The target is an MGMT family protein from Glutamicibacter, possibly just one domain of it. The binding site takes in a helical patch running from a tyrosine and a pair of acidic residues to several neighboring helices, along with loops that carry exposed arginines.

Target sequence: MTDAAAPSQLDYVQAVYQLAQLIPPGAVLSYGDIAELLGSGGPRQVGKAMSAAPSGTPWWRVLRADGNIAEPLRPRASEHWDSEQLAQPGRRVDMKKLRWNPTPSQWEKIDILRLSLGNPKMSELDDQL

Starting minibinder, 63 residues: QRLPGETFAEYFNRRFNSEEYLRYLDPGSPAGKQLKRDEDEIDEILTRAAQGEPAEKIFADLQ

Predicted complex (target, then binder):
Amino acid sequence: MTDAAAPSQLDYVQAVYQLAQLIPPGAVLSYGDIAELLGSGGPRQVGKAMSAAPSGTPWWRVLRADGNIAEPLRPRASEHWDSEQLAQPGRRVDMKKLRWNPTPSQWEKIDILRLSLGNPKMSELDDQL
Amino acid sequence: QRLPGETFAEYFNRRFNSEEYLRYLDPGSPAGKQLKRDEDEIDEILTRAAQGEPAEKIFADLQ
């Protein structure tokens, strides 16, 4: 079988950053949500990528499932959260309320990232196991 | 798993109300314990990066 090149750690890392860039102000995803949308990896791999995120990556929109973030980042995250109406000062983000619900055009952009990793488009996902 | 005719977008949205997702969040379950371990490790990685440690060193230590 001719194998399409498996995504490298570097290619996956760039996909994490690009997906994070798609999250609009006022919305969030968990580390696990990013992996699920990309179609591969897990929360640990996403978190590793985020630790080296380039300037301009909206890292405050990528959180733990409970809406929190690492303590040293919390003061800066709280400023962003307040400005984007994600959380009041001193509070964590309500992930159930504020989780990103992509528009159809945003889903198309997610599919581009999935294809770049060798994953099927979401519209073409086979749900058989 | 997705329902017949359900888009992945609809599945993703419905997933957050599923028993599977509730188990994922439950720190008493195996999936929830694994999630907590992964996210605690992510917190450690981000803390060390914020303190200025190079990514190569952080990842080597966490092999």
């Amino acid at each position: 079988m001719t194998d399409a090149a498996a995504p490298s750690q570097l290619d996956y890392v760039q996909a994490v950053y690009q997906l994070a860039q798609l999250i609009p102000p006022g919305a969030v995803l968990s580390y696990g949500d990013i992996a699920e949308l990309l179609g591969s990896g897990g929360p640990r791999q996403v978190g590793k990528a985020m630790s080296a995120a380039p300037s301009g990556t909206p890292w405050w929109r990528v959180l733990r499932a409970d809406g929190n973030i690492a303590e040293p980042l919390r003061p800066r995250a709280s400023e962003h959260w307040d400005s984007e109406q994600l959380a009041q000062p001193g509070r964590r983000v309500d992930m159930k309320k504020l989780r990103w619900n992509p528009t159809p055009s945003q889903w198309e952009k997610i599919d581009i990232l999935r294809l770049s990793l060798g994953n099927p488009k979401m519209s073409e996902l086979d749900d058989q196991l | 798993q997705r329902l017949p005719g359900e888009t992945f977008a609809e599945y993703f949205n419905r997933r957050f109300n599923s028993e599977e997702y509730l188990r994922y969040l439950d720190p008493g379950s195996p999936a929830g314990k694994q999630l907590k371990r992964d996210e605690d490790e992510i917190d450690e990685i981000l803390t060390r990066a914020a303190q200025g440690e190079p990514a190569e060193k952080i990842f080597a230590d966490l092999q």

The binder's first helix lies against target D33, E36, L37 and R99, while its third runs past target R44, S51 and R64. All structures here are predicted, and every verdict on binding is computed from them rather than measured. Each step mutates the reference, meaning the best binder so far, and is ranked against it.

What happens with F12→W? In the first helix, F12 rests against target D33, E36, L37 and W107.

Result: The design ranks better and becomes the reference. W12 keeps those neighbors, reaches target R99 and hydrogen-bonds to the backbone of target W100. The larger ring and its NH donor, which phenylalanine lacks, probably outweigh the contacts that binder R2 and F8 lose with target L125.

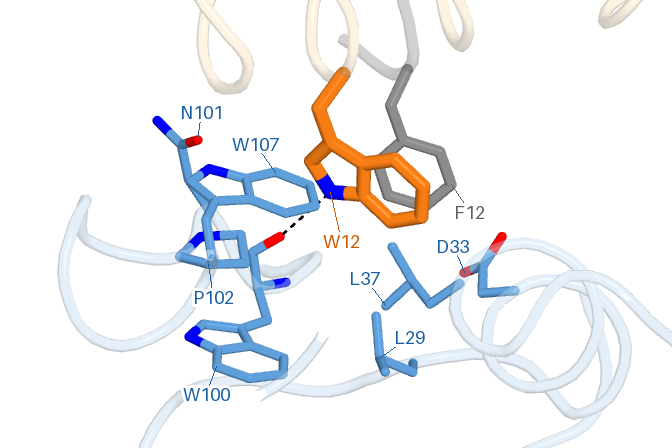
F12→W, with the old side chain in gray, the new one in orange, and target residues including D33, L37 and W100 in blue. Dashes in these pictures mark polar contacts in a single prediction; some don't hold up in repeat predictions, and the text doesn't count them.

How does R2→I fare? R2, in the opening loop, only grazes target S123, D126 and D127.

Result: The ranking holds about level, and the reference stays. I2 settles against target L125, but this peripheral hydrophobic contact seems to add little.

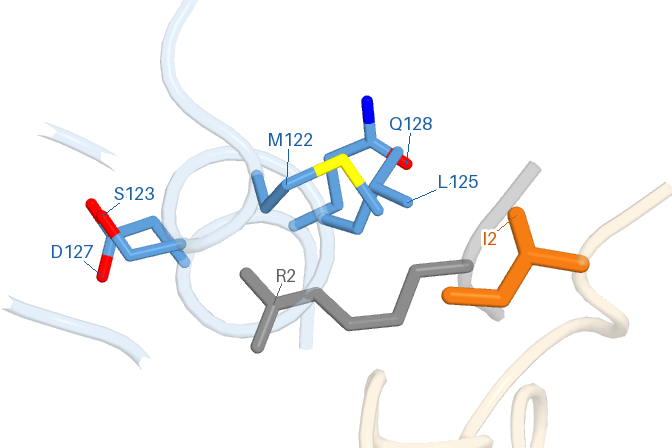
R2→I near target M122, S123, L125 and D127.

What about E39→S with L46→Y, both in the third helix? E39 lies against target R64, bonds to it through its own backbone, and hydrogen-bonds to the backbone of target A65. L46 contacts target S51, A70 and L73.

Result: The pair ranks far worse. S39 still touches target R64 but loses the hydrogen bonds, while Y46 adds target Y31 and M50. The lost bonds may be responsible, or a poorly accommodated tyrosine hydroxyl; this step cannot separate them.

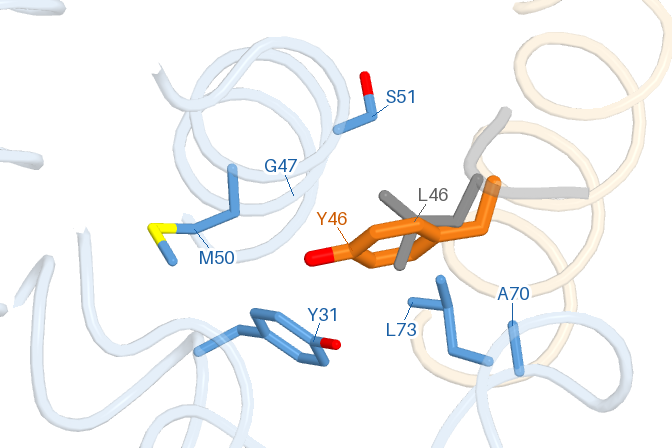
L46→Y among target Y31, M50, S51, A70 and L73.

What do Q1→M and A9→M do together? Q1 contacts target D127 and hydrogen-bonds to it through the backbone. A9, in the first helix, brushes target N101 and W107.

Result: Little changes in rank, so neither is kept. M1 has no stable partner, and M9 reaches target P104. Either both changes are minor or they cancel.

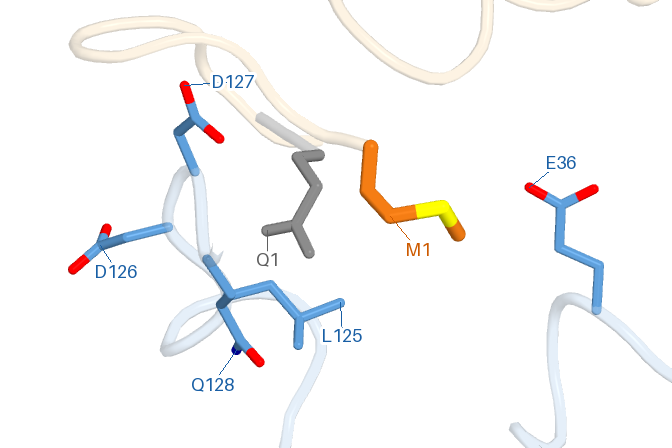
Q1→M near target L125, D126 and D127.

How do R2→Q and R15→E compare with the reference? R2 sits loosely by the target's tail, and R15, in the first helix, forms a salt bridge with target E36.

Result: This design ranks worse. Q2 just skims target M122, while E15 puts a negative charge beside target E36. Since isoleucine was tolerated at position 2, trading attraction for repulsion at 15 is the likelier cause.

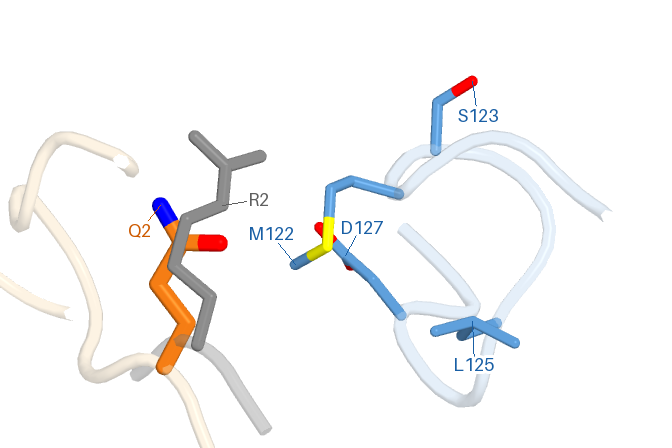
R2→Q near target M122, S123 and D127.

What follows from R14→L and D43→K? R14, in the first helix, pairs with target D127. D43, in the third, forms a salt bridge with target R64 and touches target A70.

Result: The variant ranks far worse, and the prediction cannot place it reliably on the target. Lysine facing target R64 would plausibly be repelled, but R14's salt bridge is removed too, so the cause is uncertain.

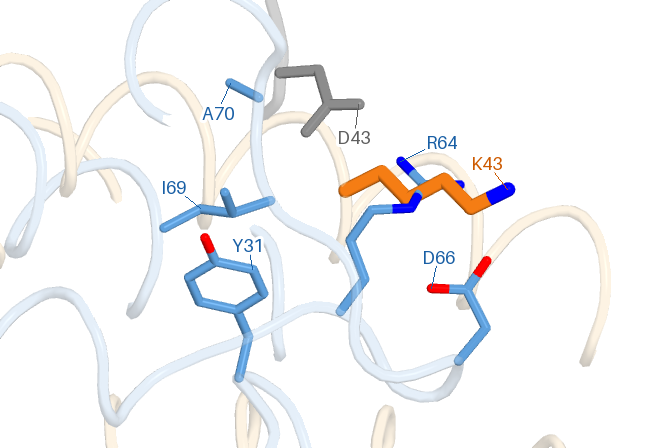
D43→K, with the variant laid onto the earlier design's pose, near target Y31, R64 and A70.

And A9→D with E39→I? A9 lightly touches target N101 and W107, while E39 hydrogen-bonds to target R64 and A65.

Result: Together they rank worse. D9 remains on the fringe. I39 touches target R64 without the hydrogen bonds, and binder D40 loses its salt bridge to that arginine. Both replacements of E39 give up the same bonds, suggesting that they matter, though neither was tested alone.

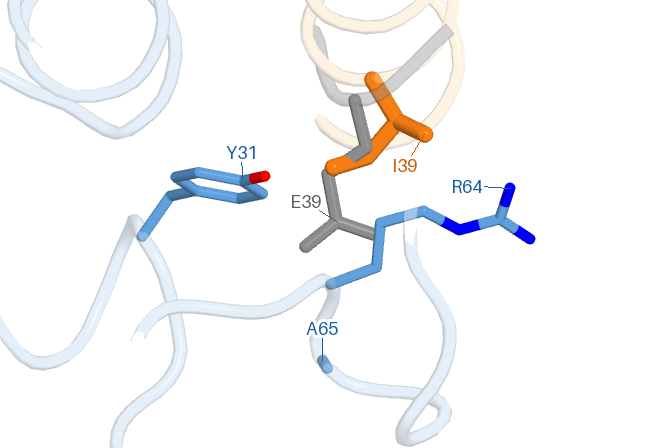
E39→I beside target Y31, R64 and A65.

Where does I45→D leave the design? I45, in the third helix, leans on target K48.

Result: It ranks about the same and is set aside. D45 forms a salt bridge with target R44, but the binder shifts and its F59 loses target K48. The gain and the losses may offset each other.

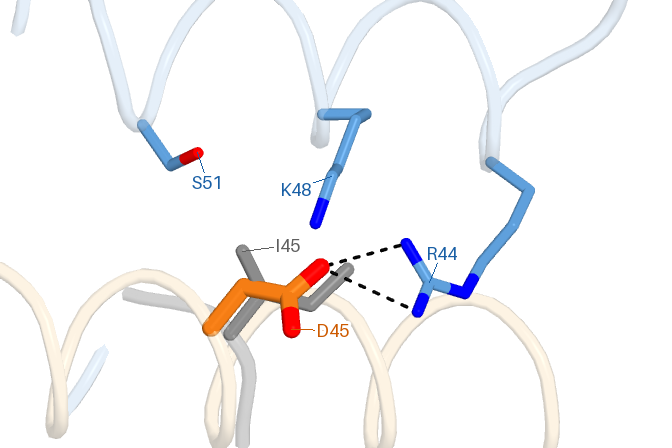
I45→D near target R44, K48 and S51.

What is the effect of L3→M? L3, in the opening loop, makes only glancing contact with target D127.

Result: There is no real movement in rank. M3 finds no lasting partner, and binder R2's new contact with target L125 brings no evident benefit.

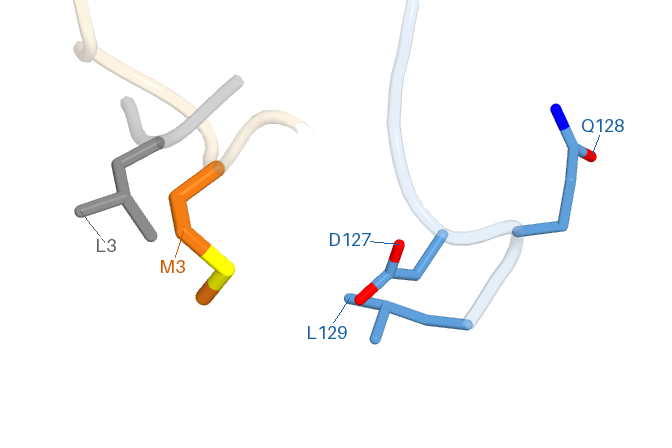
L3→M near target D127, Q128 and L129.

How about L3→F, an aromatic ring in place of the leucine that skims target D127?

Result: The design ranks level with the reference. F3 does not settle on the target, probably because it sits too far out. Elsewhere, binder N13 gains a hydrogen bond to target N101, while binder I45 loses target K48.

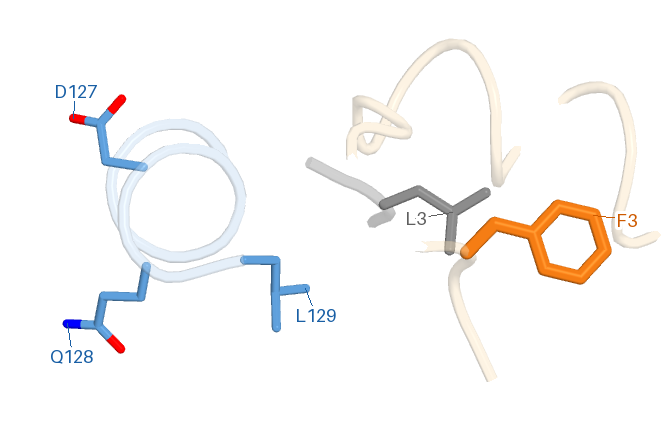
L3→F near target D127, Q128 and L129.

What comes of L46→M and F59→Y? L46 meets target S51, A70 and L73, and F59, in the fourth helix, rests on target K48.

Result: The ranking is essentially unchanged, and both are dropped. M46 trades target A70 for M50, while Y59 adds a hydrogen bond to the backbone of target K48. These conservative swaps appear to preserve the fit without improving it.

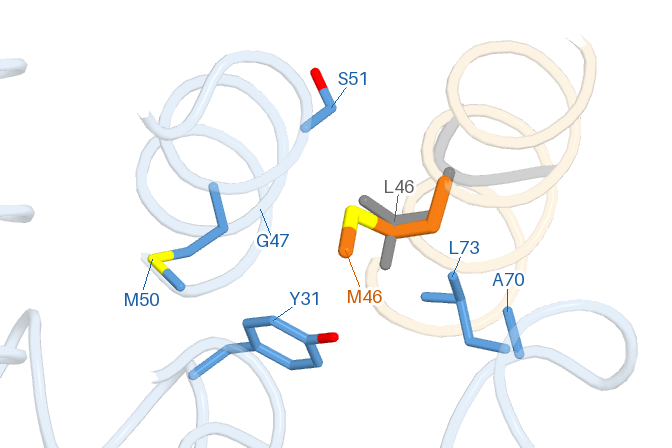
L46→M among target M50, S51, A70 and L73.

What does L3→R do? It puts a positive charge where leucine brushes target D127.

Result: The two designs rank about equally. R3 forms no persistent contact despite the nearby acid, again suggesting that this position contributes little.

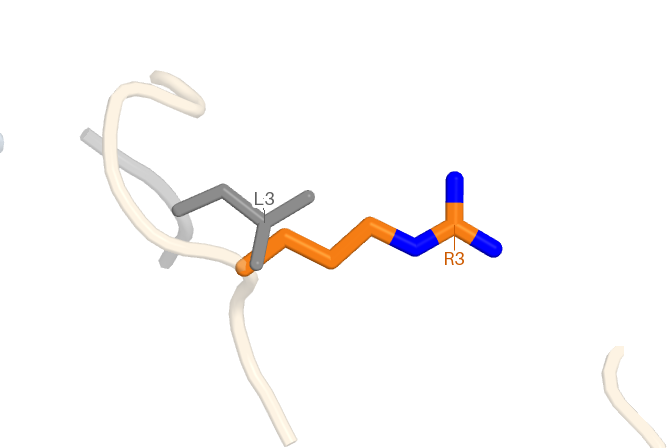
L3→R, with the old binder laid onto the new pose and no target residue close enough to be drawn.

How do A9→G and I42→M fare? A9 grazes target N101 and W107. I42, in the third helix, nestles among target Y31, P43, R44 and G47.

Result: The combination ranks far worse. Both new residues keep the same neighbors, though binder D38 loses target P43 and binder I45 loses target K48. The contacts explain little of so large a drop. Glycine may weaken the first helix, or flexible methionine may fit less snugly than branched isoleucine.

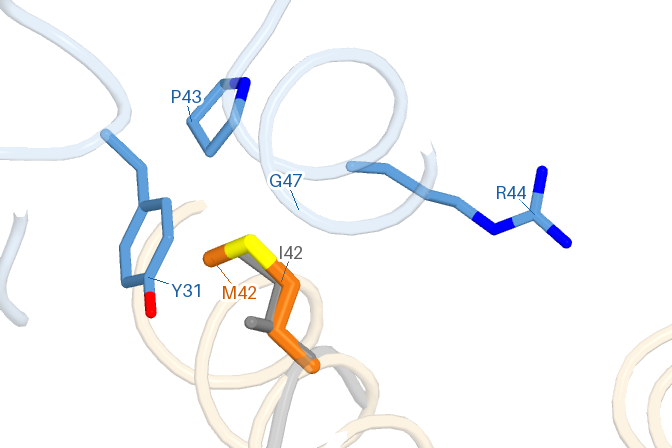
I42→M among target Y31, P43, R44 and G47.

What about F16→D with L46→F? F16, in the first helix, lies against target D33 and R99, while L46 contacts target S51, A70 and L73.

Result: This pair ranks better, and both mutations enter the reference. D16 forms a salt bridge with target R99, and F46 adds target M50 to leucine's contacts. The first helix's contacts also rearrange: F8 gains target L37 and N101, while W12 loses target E36 and W107. Charge pairing and fuller hydrophobic packing are both plausible gains, but neither mutation can be credited alone.

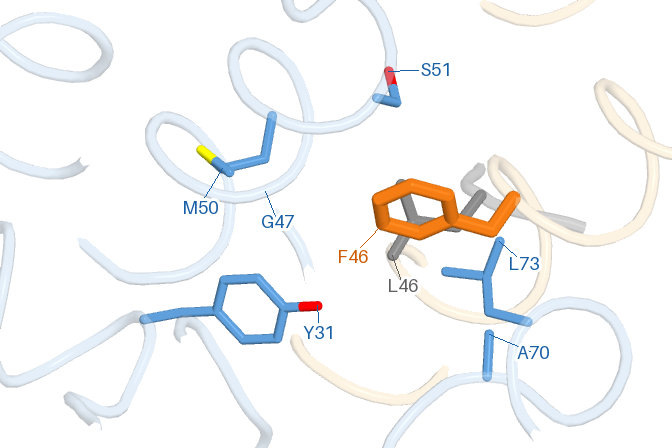
L46→F among target M50, S51, A70 and L73.

What happens with R15→Y? R15 now forms salt bridges with target D33 and E36, though it also sits near the positive target R99.

Result: On its own, this mutation ranks far worse. Y15 makes no stable contact, and binder F8 loses target L37 and N101. Together with the earlier glutamate variant, this suggests that the acidic patch needs a positive partner.

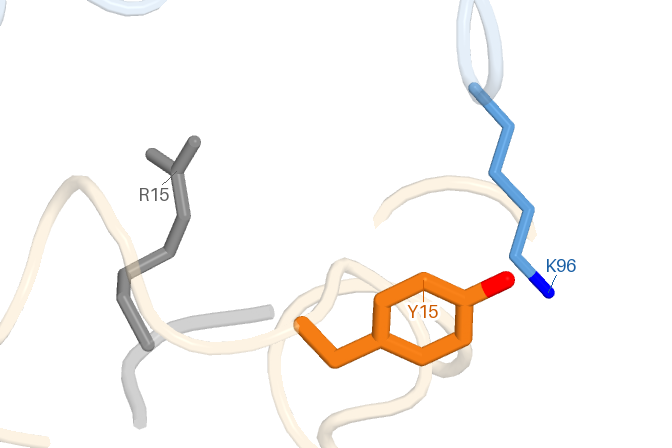
R15→Y, with the old binder laid onto the new pose and target K96 drawn.

How does L3→M do on this reference? Here the backbone of L3 hydrogen-bonds to target D126.

Result: The rank barely moves, and leucine stays. M3 has no steady partner, so that bond looks dispensable.

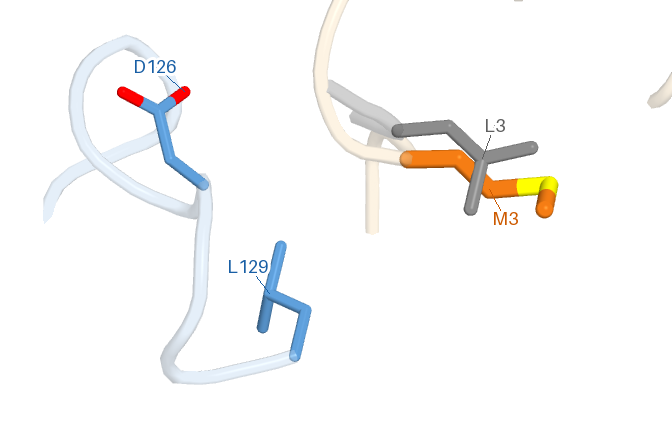
L3→M near target D126 and L129.

What do W12→Y and L62→W bring? W12 contacts target D33, L37 and R99 and bonds to the backbone of target W100. L62, in the fourth helix, just reaches target R44.

Result: The design ranks far worse. Y12 retains only target R99, while W62 lies against target R44 and K48. Losing tryptophan's packing and hydrogen bond is the likelier cause, given the first step, though W62 could contribute.

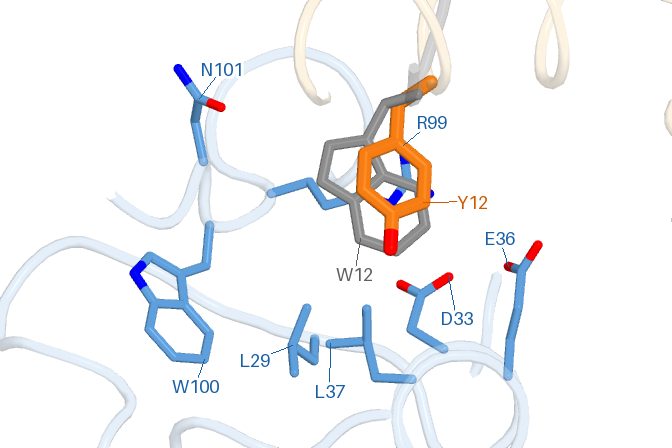
W12→Y near target D33, L37, R99 and W100.

And R2→V with I45→L? R2 now rests on target W107, while I45 only brushes target K48 and S51.

Result: They rank much like the reference and are not kept. V2 holds target W107 and adds packing and a backbone hydrogen bond with target M122. L45 leans on target K48. Extra contacts at these edges again seem to count for little.

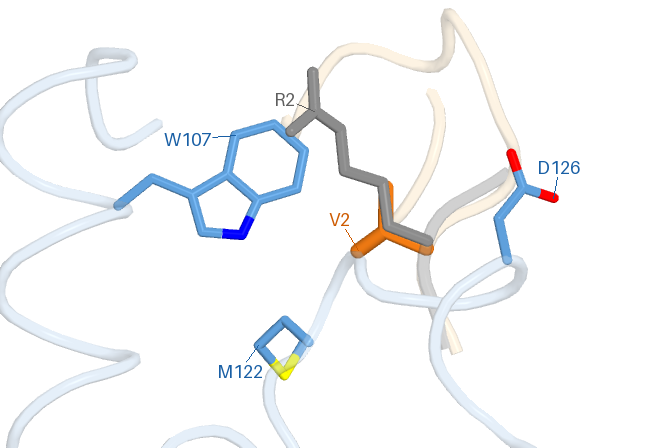
R2→V near target W107, M122 and D126.

What does A55→L do? A55, in the fourth helix, has no consistent contact with the target.

Result: The mutant ranks better and becomes the reference. L55 reaches target S51 and A52, probably extending the nonpolar packing around binder F46 across a gap that alanine cannot span.

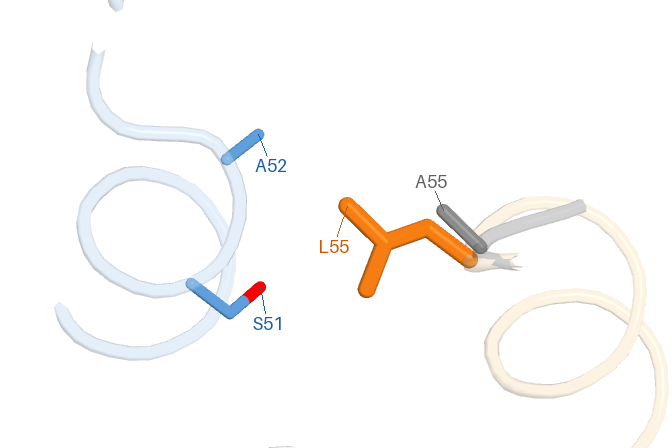
A55→L beside target S51 and A52.

That design is the overall best, carrying F12→W, F16→D, L46→F and A55→L. It ranks far better than the start, and its interface is predicted with confidence.

Final sequence: QRLPGETFAEYWNRRDNSEEYLRYLDPGSPAGKQLKRDEDEIDEIFTRAAQGEPLEKIFADLQ

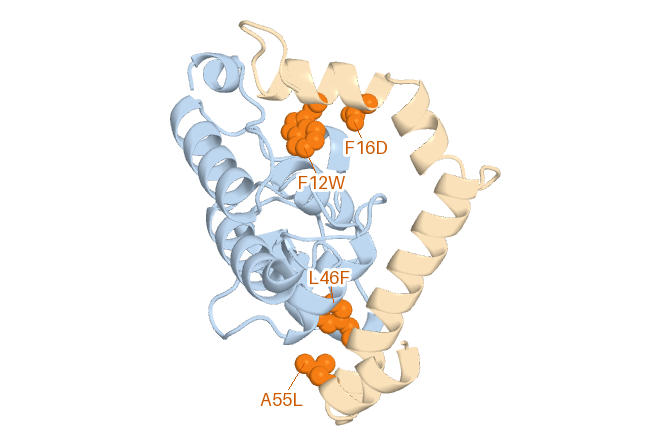
The final complex, with the target in pale blue, the binder in pale orange, and side chains that differ from the start as orange spheres.

So what does this target want from a binder? On the first helix, the predictions favor tryptophan at 12, packed against target L37 and bonded to the backbone of target W100, and arginine at 15, facing target D33 and E36. Nearby, F8 sits in a largely hydrophobic cluster that includes target W107, I110 and M122, though it was never varied.

On the third helix, they favor keeping the acids E39 and D43 at target R64, and isoleucine at 42, although that evidence comes from paired mutations. Aspartate at 16, facing target R99, and phenylalanine at 46, against target M50 and L73, are favored as a pair. On the fourth helix, leucine at 55 is favored for reaching target S51 and A52.

The predictions argue against removing the positive charge at 15, shrinking the ring at 12, giving up the hydrogen bonds at 39, or placing like charges opposite target E36 or R64. Changes at binder positions 1 to 3 and 45 offer little predicted gain, even when they add contacts.